# Editing a two-helix minibinder against Telomeric repeat-binding factor 2-interacting protein 1

A tryptophan, set among charged and polar helical side chains, was the landmark of the site examined here on Telomeric repeat-binding factor 2-interacting protein 1 from Lampyridae. The sequence used may be a single domain of that protein. Every structure and binding effect described here was computed, and none was measured.

Target sequence: MSGYRPPYTIKEEKLILKYIIKHQGYYQLRGRKFWVQMEESLPGERTWQSMKEHFRKQMIPNIANPLYNLSSKEISFIRDGYKVSANDGNDAKQTKYPARNLDEYMTSDESD

Starting 68-residue binder: MLSKEQIDNILGEMQMGYHDMIDAMVKQLGKALGATSPEAKQALDELKFDLKDMVDKEFNKLYKLVDQ

The predicted pose of the binder on its target:
């Protein structure tokens, strides 16, 4: 059994962030295909699942980390894109109000 | 009627939900065992990633069906 995974480094995290920004993938962060493309493009052996999980658990909550060297605008694009595409349970508490526009209803059965 | 993209997204959310459950379970196990040494923490990390790898392998099978 081999559960060893080296910790992510800041360098690896910056590569992930640069890829997101370069490809403007702000609204694709909850899906699979964008992360699969990233796995195919970035050096190293991280799987798309590992990168997505690390992003979700460690990077997005700490997106303002100064070591990432992101502008306030880049932070907002990533944070907002991830939130808008989200259907996670934490954000479900906000679906009482029709969010933005039309597309909210087109996703159908928004929770109440 | 769900599109392939919608099904893919649902599977992705389920997969991350399993990751969250595994994190919570391993965290509770570490607390229950009083696992403070570096060796114990490493063993818990290895267990966590092994469980996530098992989940990921099962979901990879599902994604192949969606991609067909």
């Amino acid at each position: 059994m081999s559960g060893y995974r080296p910790p992510y480094t800041i360098k690896e995290e910056k590569l992930i962030l640069k890829y997101i920004i370069k490809h403007q993938g702000y609204y694709q962060l909850r899906g699979r295909k964008f992360w699969v493309q990233m796995e195919e493009s970035l050096p190293g052996e991280r799987t798309w699942q590992s990168m997505k999980e690390h992003f979700r658990k460690q990077m997005i909550p700490n997106i303002a980390n100064p070591l990432y060297n992101l502008s306030s605008k880049e932070i907002s694009f990533i944070r907002d894109g991830y939130k808008v595409s989200a259907n996670d349970g934490n954000d479900a508490k906000q679906t009482k109000y029709p969010a933005r526009n039309l597309d909210e209803y087109m996703t159908s059965d928004e929770s109440d | 009627m769900l599109s392939k993209e919608q099904i893919d997204n649902i599977l992705g959310e389920m997969q991350m939900g399993y990751h969250d459950m595994i994190d919570a379970m391993v965290k509770q196990l570490g607390k229950a065992l009083g696992a403070t040494s570096p060796e114990a923490k490493q063993a818990l990390d290895e267990l966590k990633f092994d469980l996530k790898d098992m989940v990921d392998k099962e979901f990879n099978k599902l994604y192949k069906l969606v991609d067909q």

The binder's first helix lay against target residues R32, K52, E53, R56 and K57. Its second helix met G3 and R5 in the target's N-terminal loop, along with R32, W48, Q49 and E53. At each step, a script made one edit to the template, meaning the best design so far.

## Step 1: D20L

D20L was predicted to weaken binding greatly. In the first helix, binder D20 had formed salt bridges with both R56 and K57 of the target. With leucine there, the complex could not be placed reliably. Leucine has no charge to offer two neighboring cations, which probably explained the loss. D20 stayed.

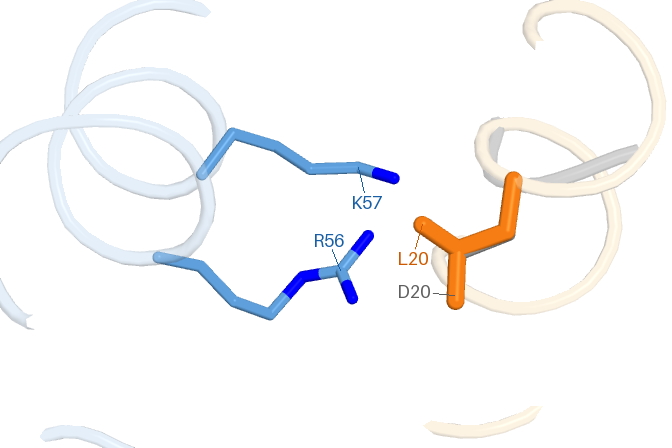
D20L laid onto the earlier design's pose beside target R56 and K57, with the old side chain gray, the new one orange and target residues blue. Here and below, any dashes link polar atoms that lie close in one sampled model; the text follows the consensus of the predictions, so the two can differ.

## Step 2: F49L

F49L ranked lower than the template. Binder F49, in the second helix, had rested against G3 and R5 of the target's loop, whereas the leucine variant gave no trustworthy arrangement. Leucine may have given up the ring's broad contact without offering anything in exchange. The edit was dropped.

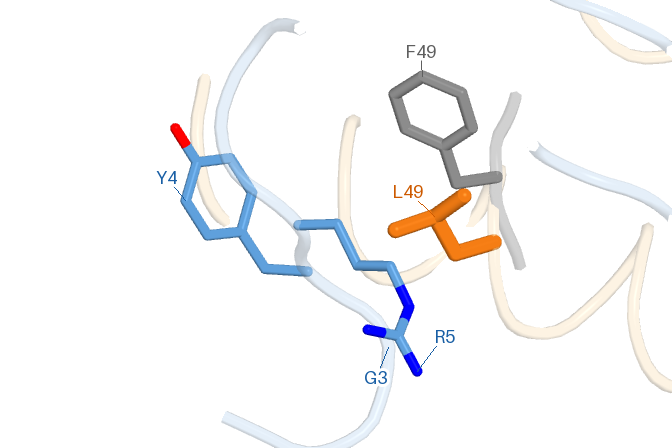
F49L beside target G3, Y4 and R5.

## Step 3: Q15E

With Q15E, predicted binding was greatly improved. Binder Q15, in the first helix, had only grazed target W48 and Q49, but glutamate lay against Q49 and hydrogen-bonded to it. A carboxylate is a strong acceptor for a glutamine's amide hydrogens, and that bond plausibly outweighed binder M16's loss of contact with target K52 and of a backbone hydrogen bond to R56. E15 entered the template.

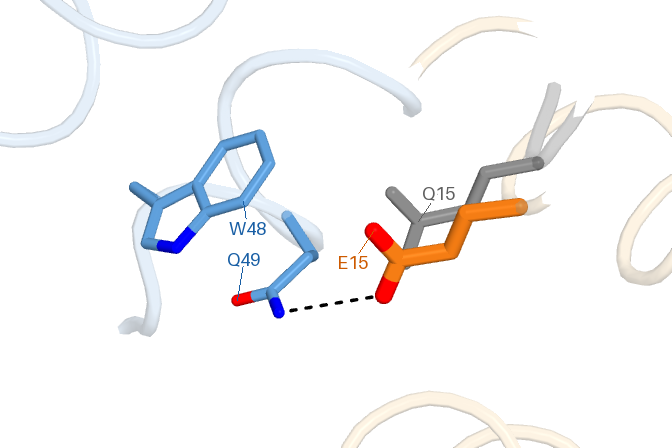
Q15E beside target W48 and Q49.

## Step 4: D56A

D56A was inferior by the score. Binder D56, in the second helix, had leaned on target Q49, which the shorter alanine scarcely reached. The binder moved, and its N60 lost a hydrogen bond to Q49. New contacts, including a salt bridge from binder E13 to target K52, evidently did not compensate. D56 was retained.

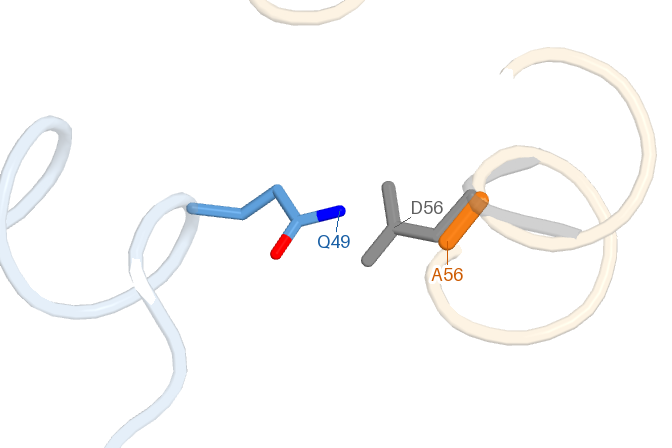
D56A beside target Q49, with the old binder laid onto the new pose.

## Step 5: F49N

F49N was predicted to strengthen binding. In this template, binder F49 had touched only target R5. Asparagine lay against both G3 and R5, hydrogen-bonded to the G3 backbone and made a backbone hydrogen bond with R5. Loops often leave peptide groups exposed, so a small amide could plausibly pair here in a way that neither phenylalanine nor leucine could.

The binder also resettled: its M16 gained contact with target Q49 and K52, while its D67 lost a salt bridge to R32. N49 was carried forward alongside E15.

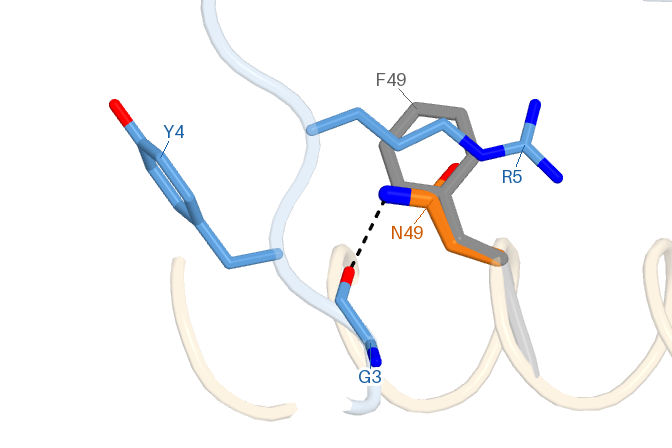
F49N beside target G3, Y4 and R5, with the old binder laid onto the new pose.

## Step 6: I7L

Predicted binding was essentially unchanged by I7L. Neither side chain at this first-helix position kept a consistent contact with the target. The binder's placement altered, but exchanging similar hydrophobic residues away from the interface appeared to matter little. The template kept I7.

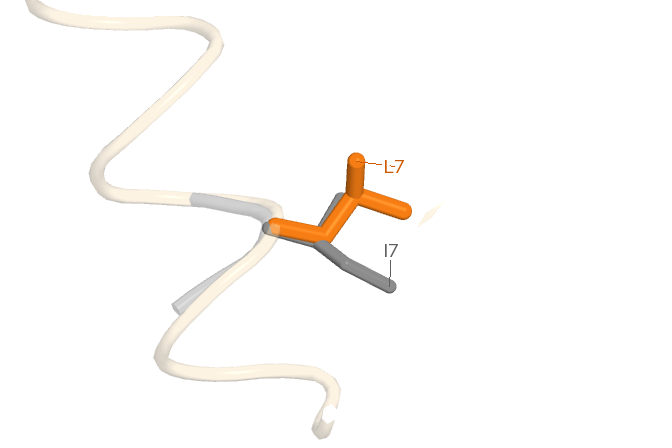
I7L, with no target residue close enough to be drawn.

## Step 7: E15Q

E15Q ranked far lower. Binder E15 had been in contact with target W48 and Q49 and hydrogen-bonded to Q49, while glutamine merely brushed them. As the binder moved, its M16 left Q49 and its D67 regained the salt bridge to R32. The reversal supported step 3: the two side chains are similar in size, so the carboxylate itself seemed to matter. E15 remained.

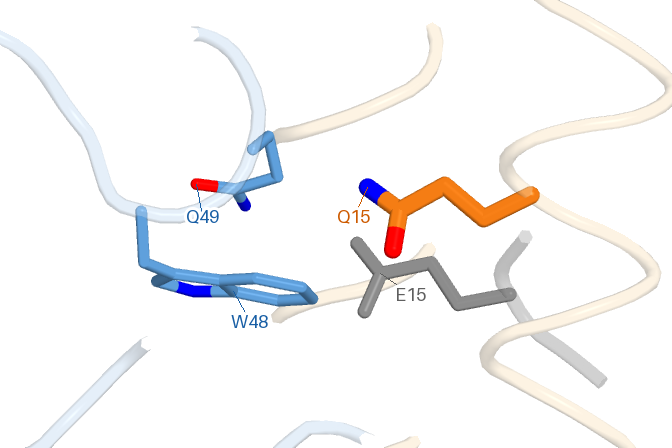
E15Q beside target W48 and Q49.

## Step 8: Q28R

Q28R ranked about level with the template. This first-helix position had no lasting target contact as either glutamine or arginine, so the added charge apparently found no steady partner. The edit was not adopted.

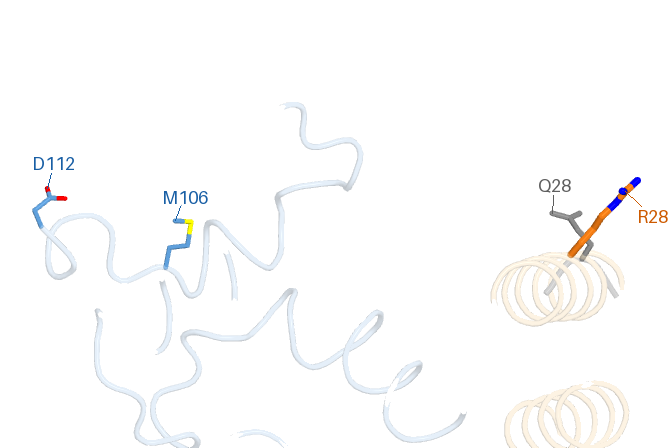
Q28R with target M106 and D112.

## Step 9: K52Y

K52Y left predicted binding about where it was. In the second helix, the binder's K52 had formed a salt bridge with target E53, and tyrosine replaced it with a hydrogen bond to target K57. In the altered pose, binder D67 paired with R32, while binder E15 and M16 lost some packing. These gains and losses may have cancelled. The lysine stayed.

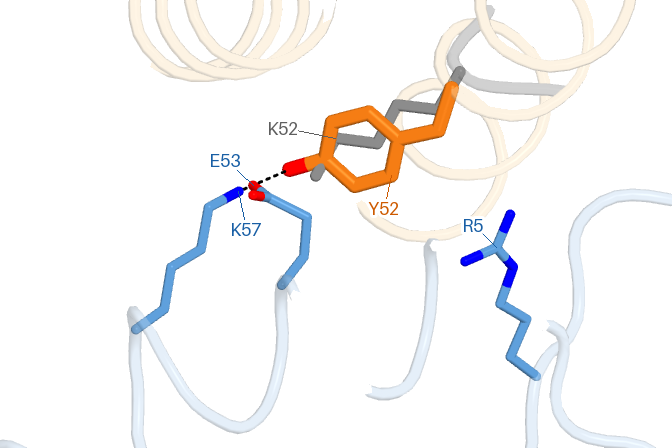
Binder edit K52Y beside target R5, E53 and K57.

## Step 10: D45F

D45F was expected to hurt binding severely. Binder D45, in the second helix, had made only glancing contact with target G3. Phenylalanine instead met E110 in the target's acidic tail, and the binder changed position. An aromatic ring may have been poorly suited to these polar surroundings, but the contacts did not explain so large a loss. D45 was kept.

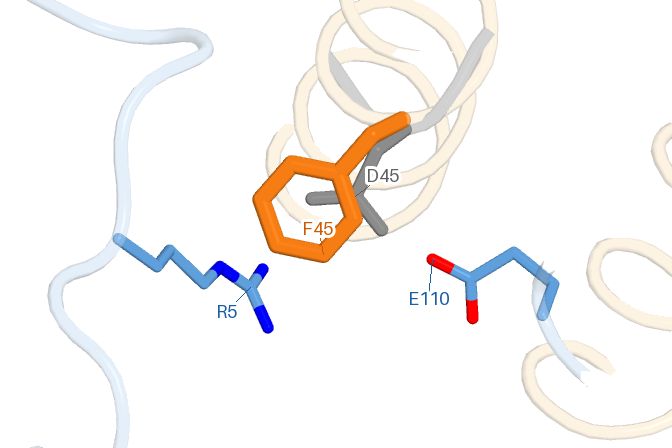
D45F with target R5 and E110, with the old binder laid onto the new pose.

## Step 11: Y63E

Y63E was far inferior by the score. Late in the second helix, binder Y63 had rested against target R32 and W48. Glutamate kept contact with R32 and formed a salt bridge to it, but lost W48. The binder moved, its N49 gaining a hydrogen bond to R5 and its E15 losing packing against Q49. The new ion pair was apparently a poor exchange for a ring against tryptophan, and Y63 stayed.

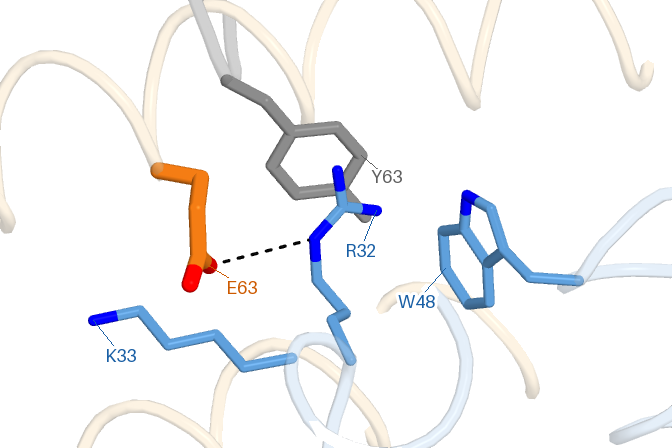
Y63E beside target R32, K33 and W48.

## Step 12: M16Y

Predicted binding was reduced by M16Y. Binder M16, in the first helix, had spanned target Q49, K52 and R56, while tyrosine touched only the last two. In the new placement, binder E15 lost packing against Q49 and binder D67 bridged to R32. The bulky, rigid ring may have fitted less easily than a flexible chain. The edit was discarded.

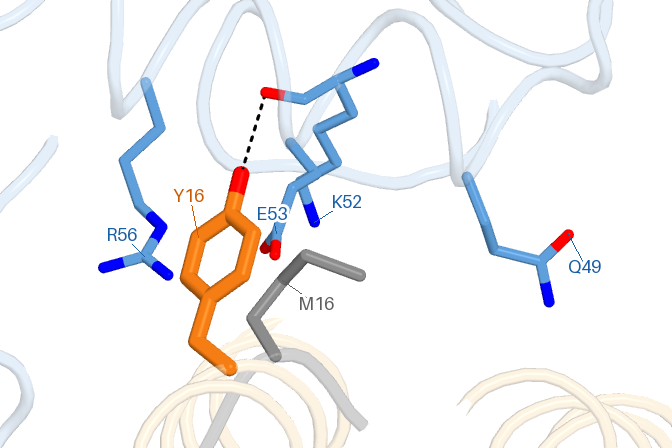
M16Y beside target Q49, K52, E53 and R56.

## Step 13: Y63F

Y63F scored about the same as the template. Phenylalanine preserved tyrosine's contacts with target R32 and W48, although the binder moved, its D67 gaining the R32 salt bridge and its M16 leaving Q49. Together with step 11, this suggested that the ring mattered and the hydroxyl was dispensable. The template retained Y63.

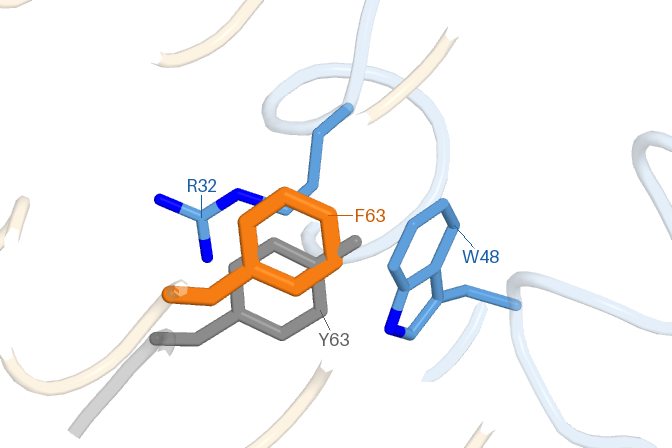
Y63F beside target R32 and W48.

## Step 14: M16Q

M16Q was superior by the score. Of the three target residues methionine had touched, Q49, K52 and R56, glutamine kept only R56. The binder repositioned, with its D67 bridging to R32 and its E15 losing packing against Q49 while keeping the hydrogen bond.

The same gain and loss had accompanied M16Y, so those contacts could not explain the improvement. A slender, polar side chain may simply have suited this charged patch better than methionine or tyrosine. Q16 joined the template.

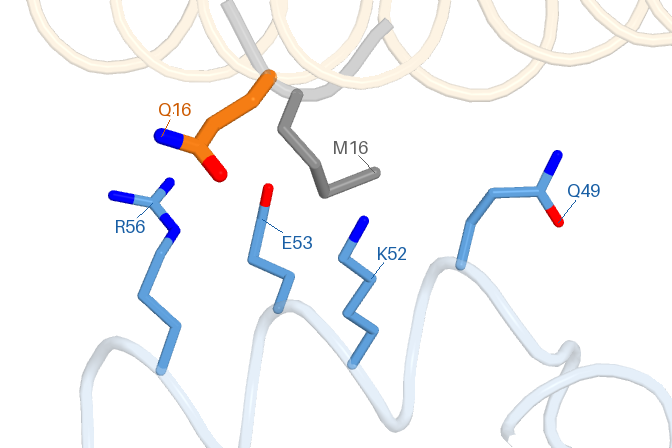
M16Q beside target Q49, K52, E53 and R56.

## Step 15: E15R

E15R was predicted to weaken binding drastically. Binder E15 had hydrogen-bonded to target Q49, and with arginine no dependable model of the complex emerged. Arginine is longer, oppositely charged and a hydrogen-bond donor, so this result, like the glutamine comparisons, pointed to a preference for a charged acceptor. E15 was kept.

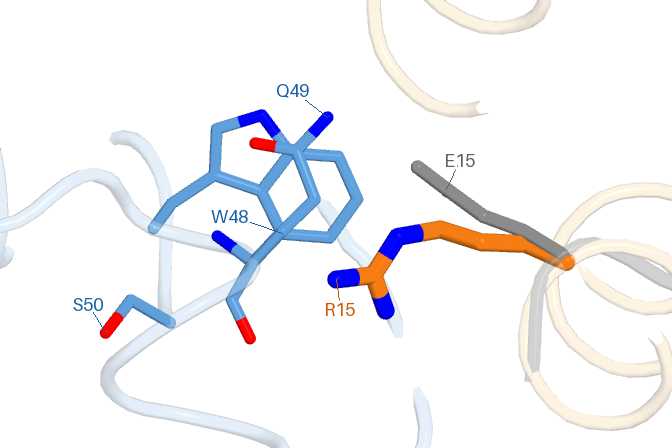
E15R laid onto the earlier design's pose beside target W48, Q49 and S50.

## Step 16: E46A

E46A made no appreciable difference to predicted binding. In the second helix, both glutamate and alanine lay against target G3, suggesting that this contact did not require the carboxylate. The template was left as it stood.

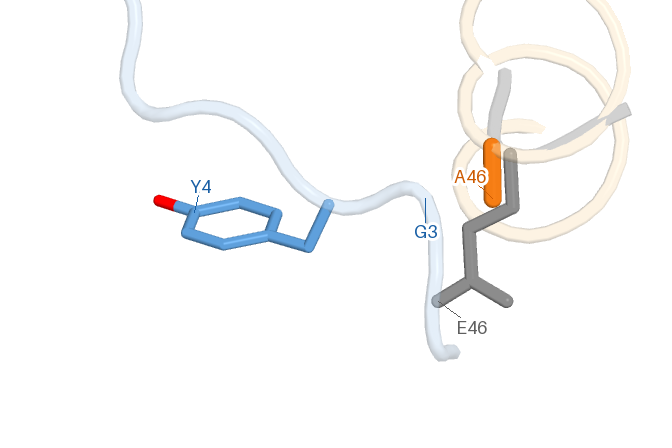
E46A beside target G3 and Y4.

## The final design: Q15E+M16Q+F49N

The best design was the template from step 14. It ranked far higher than the start, and its interface was predicted with confidence.

Final binder sequence: MLSKEQIDNILGEMEQGYHDMIDAMVKQLGKALGATSPEAKQALDELKNDLKDMVDKEFNKLYKLVDQ

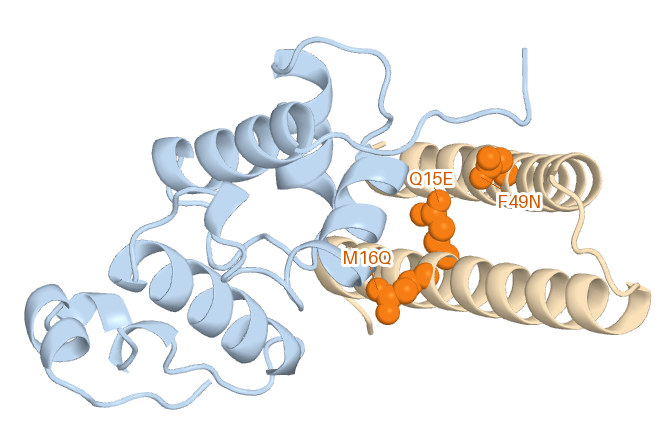
The whole final complex, with the target pale blue, the binder pale orange and the side chains that differ from the start shown as orange spheres.

## What this target wants from a binder

The predictions favored a largely polar interface with an aromatic anchor. On the binder's first helix, that meant glutamate at 15 to hydrogen-bond with target Q49, glutamine at 16 against R56, and aspartate at 20 to bridge R56 and K57. On the second, it meant asparagine at 49 for the backbone of the target's loop, aspartate at 56 beside Q49, and tyrosine or phenylalanine at 63 against R32 and W48.

Other modelled contacts were never tested by an edit. Binder D8 and D67 paired with target R32, D23 with K57 and D53 with R5, while binder H19, D50 and N60 hydrogen-bonded to target E53, G3 and Q49, respectively. Binder positions 7, 28, 46 and 52 tolerated the single substitution tried at each.

The predictions argued against removing the binder's acids at 15, 20 or 56, placing leucine at 49, introducing a bulky ring at 16 or 45, or trading the ring at 63 for a salt bridge.